# Mutational analysis of a minibinder against spermidine synthase

Target, spermidine synthase: MKAEIFESKFWISETNAAVLKSETEILLLKSGFQIVGFTEHYFQPQGFTCVWLLAESHCAIHTFPEKNKSYILLNSCNSEYNKLFQNYFQHSFICL

Starting minibinder: SLSKEERKILIKKLIIAFEEVKEDFKQYIKEIEAVDEDDSDKKIELALKRFEKALNKISRVFQQ

Co-folded model of the target and the binder:
Amino acid sequence: MKAEIFESKFWISETNAAVLKSETEILLLKSGFQIVGFTEHYFQPQGFTCVWLLAESHCAIHTFPEKNKSYILLNSCNSEYNKLFQNYFQHSFICL
Amino acid sequence: SLSKEERKILIKKLIIAFEEVKEDFKQYIKEIEAVDEDDSDKKIELALKRFEKALNKISRVFQQ
Repeated sequence: MKAEIFESKFWISETNAAVLKSETEILLLKSGFQIVGFTEHYFQPQGFTCVWLLAESHCAIHTFPEKNKSYILLNSCNSEYNKLFQNYFQHSFICL
Repeated sequence: SLSKEERKILIKKLIIAFEEVKEDFKQYIKEIEAVDEDDSDKKIELALKRFEKALNKISRVFQQ
């Protein structure tokens, strides 16, 4: 049997890396995800990308401050946690 | 339910996949750093799509 994969994708107006990193981590944990890994990169002169490895999925953020937008992807085999995250995230950030 | 041995195998596969993703991340960084400000949207979109596809290595651990 294979796990089904569910996606949440957002373009949002927030571009502050620290805000996005901290708020997204809070929402991942609040949704029920378990964080097991993390990697990040700050671009020069600006821009930030990070990836959380979750026990059953991954979440990535890409900021584009020069374009006033950021992209967030959550890919998960847990549909309930995915739905909770989508609701929380949409209430926390302005989605474009 | 997974046995202790099955959980060890799954964790090892997940760690391997994440290390492969970190190499794909280095490639994504190179692609983004090469984008000129004047010629950016399509190249950024292509780089994002390639990296998003690479991240699926993680999802494939759970689809086997």

All structures and binding outcomes described here were computationally predicted, not measured.

## Binder contacts near target Thr39 and Ile5

The first variant combined two binder mutations, Phe25 to Tyr in helix 1 and Ser59 to Phe in helix 2. Phe25 had rested against target Thr39, Glu40, His41 and Thr49, while Ser59 had touched target Ile5 and hydrogen-bonded to Asn75. The variant ranked higher than the starting design and became the reference, the design on which subsequent mutations were made. Tyr25 formed a hydrogen bond to the backbone of target His41, and Phe59 spread across target Ile5, Ser57, His58, Asn75 and Cys77. Either the new bond or the added surface could have helped.

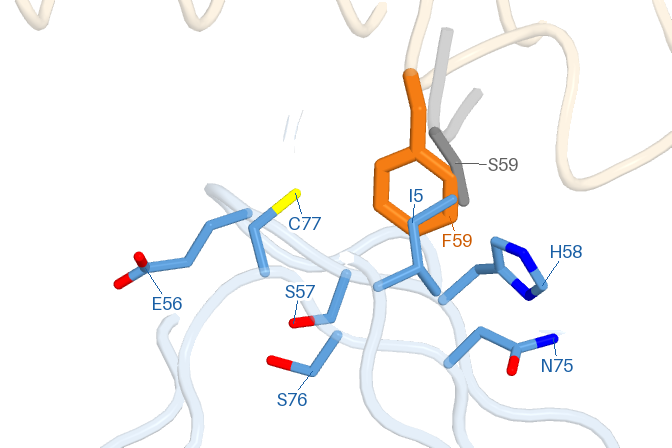
Binder Ser59 (gray) to Phe (orange), with target residues including Ile5, His58, Asn75 and Cys77 in blue. Here and below, any dashes link polar atoms that lie close in one sampled model; the discussion ignores those that don't recur across predictions.

Binder Phe59 to Ser then removed the ring from that patch around target Ile5 and His58, leaving Tyr25 in place. This variant ranked far lower and was discarded. Ser59 touched only target Ile5, and binder Ile11 and Tyr25 also lost contacts. Phe59 therefore appeared to account for the preceding gain, at least in this sequence background.

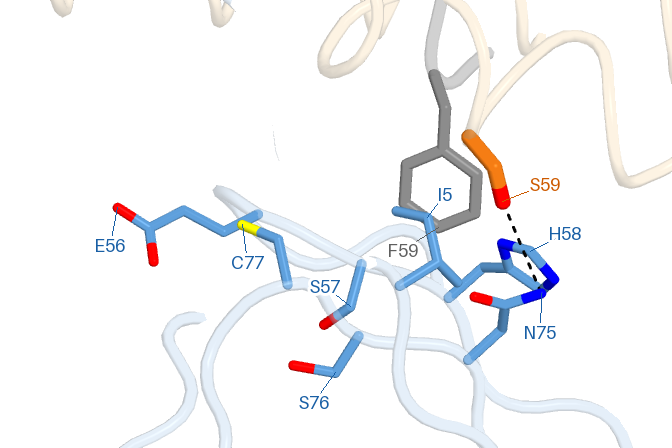
Binder Phe59 to Ser, beside target Ile5, Ser57, His58 and Asn75.

Binder Phe59 to His placed a smaller, polar ring against the same patch. The modelled interaction became much weaker, and Phe59 was kept. His59 contacted target Ile5, Asn75 and Ser76 and hydrogen-bonded to His58, but did not reach Ser57 or Cys77. The new bond may not have repaid the cost of stripping water from a polar ring.

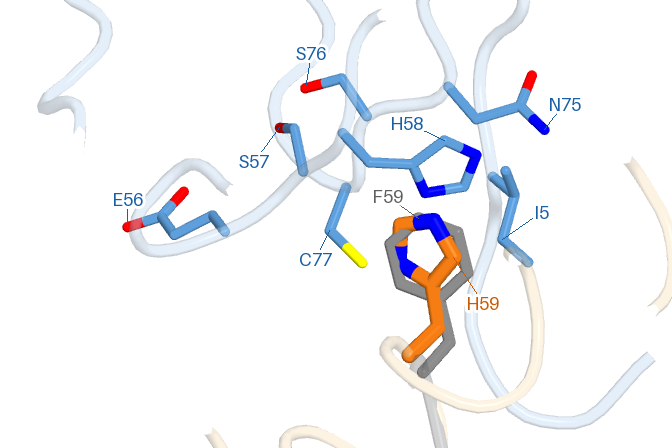
Binder Phe59 to His, with target Ile5, His58, Asn75 and Ser76.

## Target Gln34 and the face of the sheet

Binder Arg7, which hydrogen-bonded to the target loop residue Gln34, was mutated to Ile. The result was inferior by the score and was not retained. Ile7 made no lasting contact with the target, and nearby binder Ile11 lost its contact with target Ala55. A long polar side chain probably helped tether this end of helix 1, which a short hydrocarbon could not do.

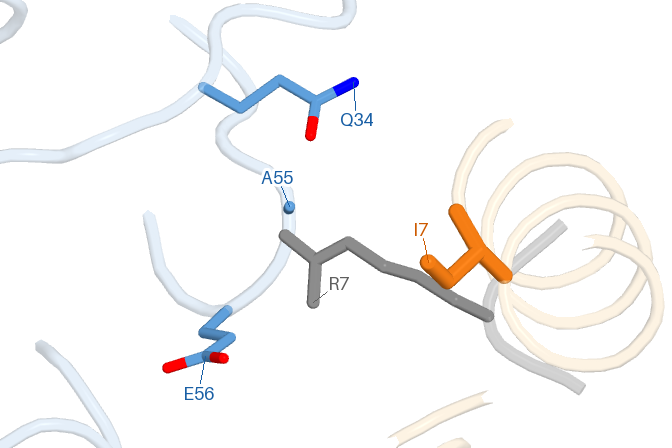
Binder Arg7 to Ile, near target Gln34, Ala55 and Glu56.

Binder Leu55 to Ala shortened a side chain that lay against target Val51 and His58, both in strands. The mutation was predicted to destabilize the complex, so Leu55 stayed. Ala55 reached only target His58, suggesting that a methyl group left the space between helix 2 and the sheet underfilled.

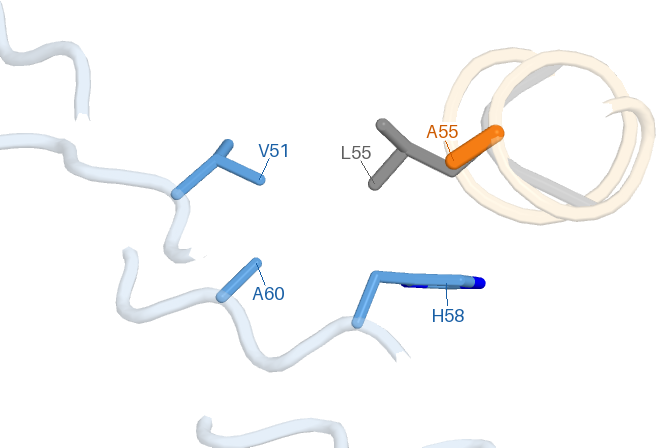
Binder Leu55 to Ala, opposite target Val51, His58 and Ala60.

## The region around target Phe43 and His62

Binder Glu33 to Lys was paired with Asp41 to Pro. Glu33 had leaned on target Phe43, and Asp41 had formed salt bridges with target Lys67 and Lys69. The pair ranked far below the reference and was dropped. The binder could not be placed reliably, so no new contacts could be assigned. Charge reversal, loss of the salt bridges and the backbone constraints of proline were all plausible causes.

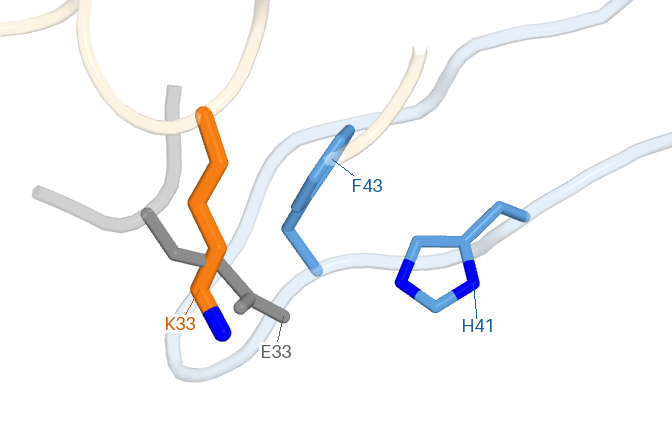
Binder Glu33 to Lys, with target His41 and Phe43.

Another variant carried binder Tyr28 to Trp and Gln63 to Leu. Tyr28 had contacted target Thr49 and His62, hydrogen-bonding to the latter, whereas Gln63 had only grazed target Met1 and Lys2. The modelled interaction weakened sharply, and neither mutation was kept. Trp28 touched the same two target residues as tyrosine but lacked the hydrogen bond, while Leu63 met target Ala3. The missing bond or the bulkier ring may have been costly, although an effect of Leu63 could not be excluded.

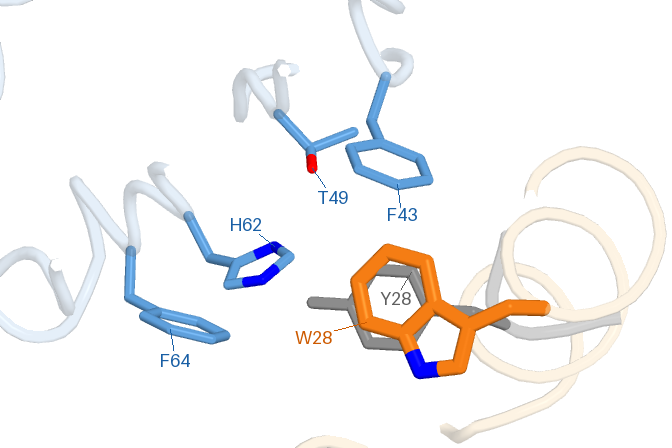
Binder Tyr28 to Trp, among target Phe43, Thr49, His62 and Phe64.

## The Val36 to His41 strand and the Ile5 patch of the target

Binder Ile15, in marginal contact with target Val36 and Leu53, was mutated to Lys. This variant was superior by the score and became the reference. Lys15 settled against target Val36, binder Phe18 gained contacts with target Gly37 and Phe38, and binder Tyr25 moved its hydrogen bond from the backbone of target His41 to that of Thr49. Lysine may have suited this site because its methylene groups can cover a nonpolar residue while its charged tip stays in water.

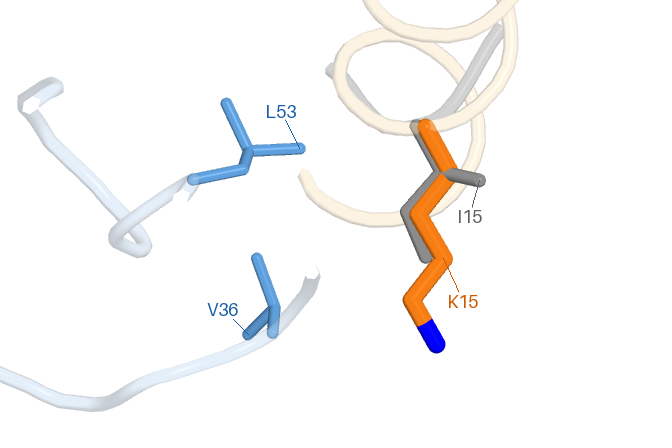
Binder Ile15 to Lys, beside target Val36 and Leu53.

With Lys15 in place, binder Phe59 to Gln replaced the ring that still covered target Ile5, Ser57, His58, Asn75 and Cys77. A large destabilization was predicted, and the reference was unchanged. Gln59 touched target Ile5 and His58 and hydrogen-bonded to the latter. As with histidine, a sizeable polar group may have cost more to desolvate than this bond returned.

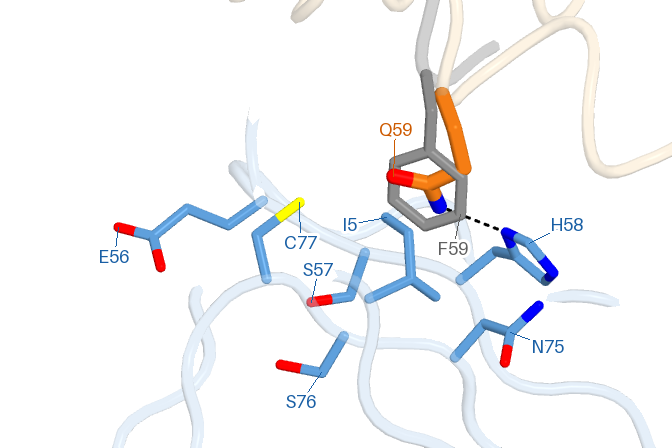
Binder Phe59 to Gln, with target Ile5, His58, Asn75 and Cys77.

Binder Tyr25 to Phe removed the hydroxyl from a residue that contacted target Thr39, Thr49 and Val51 and hydrogen-bonded to both the backbone and side chain of Thr49. The variant ranked about level with the reference, which retained Tyr25. Phe25 lay against target Thr39, Glu40, His41 and Thr49 without those bonds. The aromatic ring thus seemed to matter more than its hydroxyl.

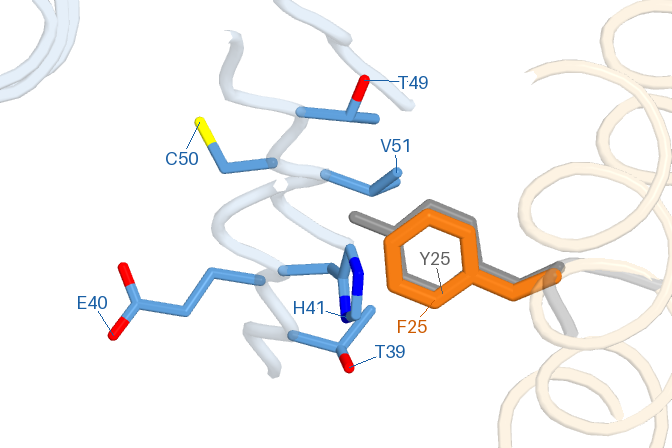
Binder Tyr25 to Phe, over target Thr39, Glu40, His41, Thr49 and Val51.

Binder Lys15 to Trp and Tyr25 to Asn together altered the contact with target Val36 and the ring over target Thr39, Thr49 and Val51. The combination was far inferior by the score and was set aside. No dependable binding arrangement emerged. Tryptophan may have crowded its site, or asparagine may have covered too little of the sheet, but the two effects could not be separated.

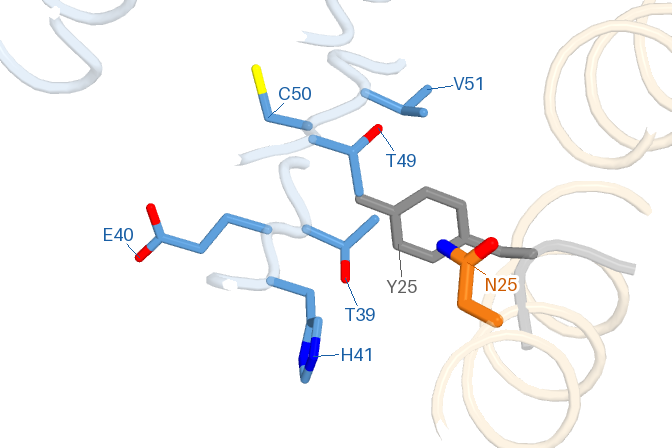
Binder Tyr25 to Asn, with target Thr39, His41, Thr49 and Val51.

Binder Phe59 to Ser was then made in the Lys15 background, again removing the ring from the patch around target Ile5, His58 and Cys77. This time it ranked higher, and the variant became the reference. Ser59 touched only target Ile5, while binder Leu14 gained a contact with target Leu53 and binder Glu52 exchanged a hydrogen bond to target Asn75 for one to Tyr71. The small residue may have let the helices settle differently, though the contacts did not fully explain the reversal. The two backgrounds differed only at binder position 15, so the predicted effect of this mutation depended on a residue in the other helix.

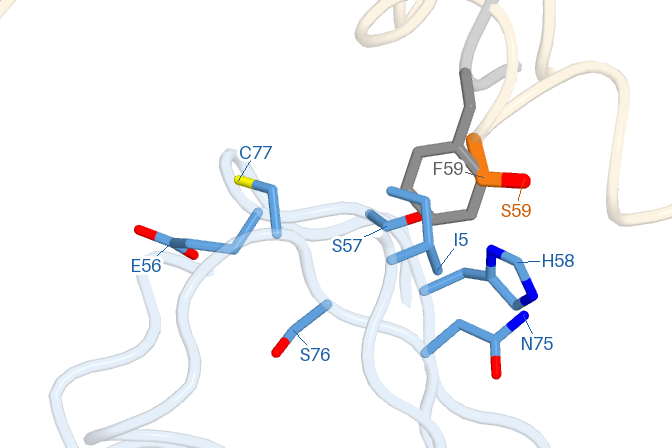
Binder Phe59 to Ser, near target Ile5, His58, Asn75 and Cys77.

## Target Phe43 and the surface beneath binder helix 2

Binder Glu33 to Arg reversed the charge of the residue lying against target Phe43. The modelled interaction became far weaker, and Glu33 was retained. The binder shifted on the target, with Arg33 forming a salt bridge to target Glu66, touching Phe64 and hydrogen-bonding to the backbones of Gln46 and Thr63. Meanwhile, binder Arg7 lost its links to target Gln34 and Glu56. The new local bonds apparently did not compensate for disturbing the wider interface.

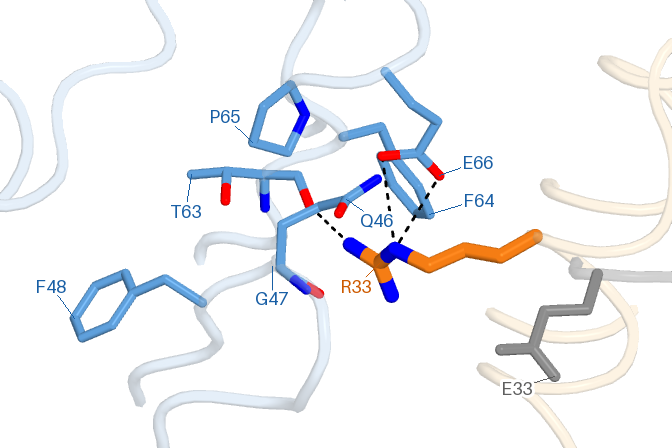
Binder Glu33 to Arg, with the previous binder superimposed on the new pose, near target Gln46, Thr63, Phe64 and Glu66.

Binder Tyr28 to Glu was combined with Leu55 to Glu. Tyr28 had engaged target Thr49 and His62, and Leu55 in this reference rested on target His58. The variant ranked much lower and was not carried forward. Glu28 had no persistent partner, while Glu55 touched target His58 and hydrogen-bonded to Asn75 but lay close to the negatively charged Glu7. Lost aromatic contact and charge repulsion could each have contributed.

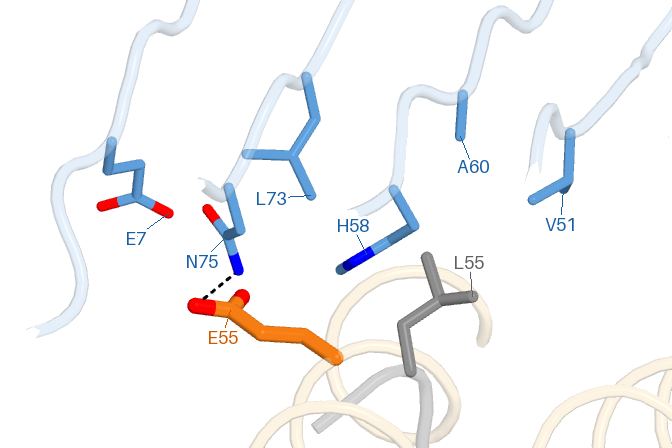
Binder Leu55 to Glu, with target Glu7, His58 and Asn75.

Binder Glu33 to Leu and Leu55 to Val changed the residues facing target Phe43 and His58, respectively. Together they were predicted to destabilize the complex greatly, and both were discarded. Leu33 scarcely reached target Phe43, whereas Val55 contacted target His58 and Ala60. Loss of the acidic group, or valine's shorter reach and lower helix propensity, might have been responsible.

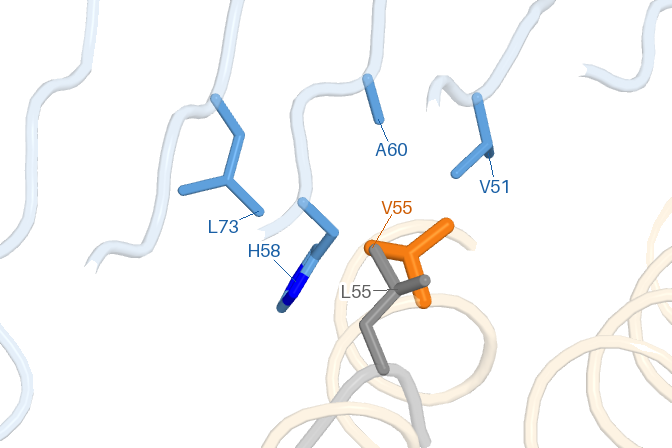
Binder Leu55 to Val, opposite target Val51, His58, Ala60 and Leu73.

Binder Glu52 to Gly removed a side chain that formed a salt bridge with target Lys9, hydrogen-bonded to Tyr71 and lay along Tyr71 and Leu73. This variant fell far below the reference in rank, so Glu52 stayed. Gly52 only brushed target Leu73. The lost interactions probably explained the decline, perhaps compounded by glycine's tendency to loosen a helix.

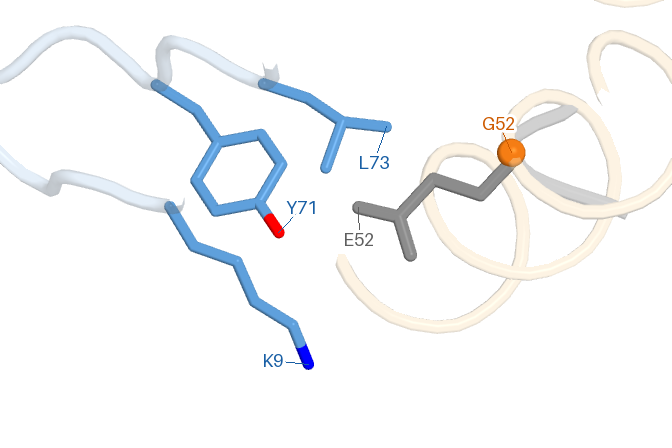
Binder Glu52 to Gly, beside target Lys9, Tyr71 and Leu73.

Binder Ser59 to Ala removed the hydroxyl from the residue touching target Ile5. The result was greatly inferior by the score, and Ser59 was kept. Ala59 made only faint contact with target Ile5, and binder Ile58 lost its contact with target Ser57. These small changes did not readily explain so large an effect.

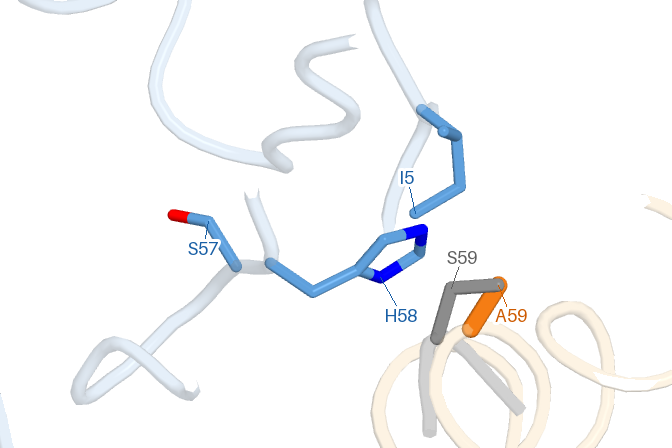
Binder Ser59 to Ala, with target Ile5, Ser57 and His58.

## The complete interface

The best design carried binder Ile15 to Lys and Phe25 to Tyr, with position 59 returned to its original serine. It ranked far higher than the starting design, and its interface was predicted with confidence.

Final minibinder: SLSKEERKILIKKLKIAFEEVKEDYKQYIKEIEAVDEDDSDKKIELALKRFEKALNKISRVFQQ

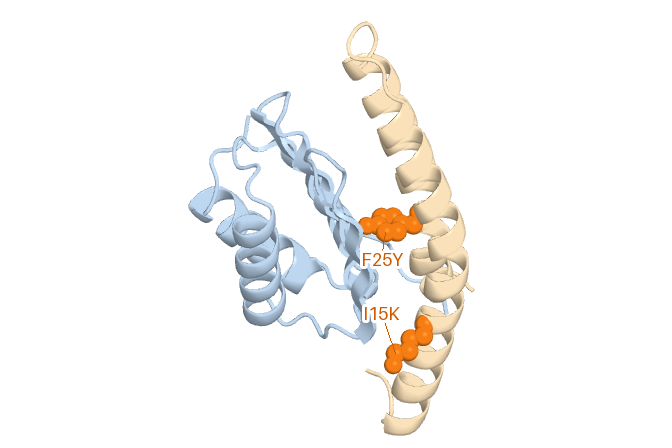
The final complex, with the target in pale blue, the binder in pale orange and the side chains that differ from the start as orange spheres.

The predictions favored a binder that covered the target's sheet with aromatic and large aliphatic side chains. Binder position 25 accepted either Tyr or Phe over target Thr39 and Thr49, and Leu was preferred to Ala at position 55, against target His58. Binder Tyr28 contacted and hydrogen-bonded to target His62, although it was only replaced in paired mutations. Binder Phe18, Leu48, Phe51, Ile58 and Phe62 supplied much of the remaining modelled core but were not varied.

Around this core, the predictions favored long, charged binder residues: Arg7 toward target Gln34 and Glu56, Lys15 over target Val36, Glu33 beside target Phe43, and Glu52 toward target Lys9 and Tyr71. At binder position 59 the preference depended on context, with Phe ranking higher alongside Ile15 and Ser ranking higher alongside Lys15.

The predictions disfavored Ile at binder position 7, Arg at 33, Gly at 52, Ala at 55, and His, Gln or Ala at 59. Paired mutations that put Asn or Glu into the aromatic and aliphatic core also fared poorly, as did the pair that placed Lys at 33 and Pro at 41. A new hydrogen bond or salt bridge was not in itself enough to strengthen the modelled interaction.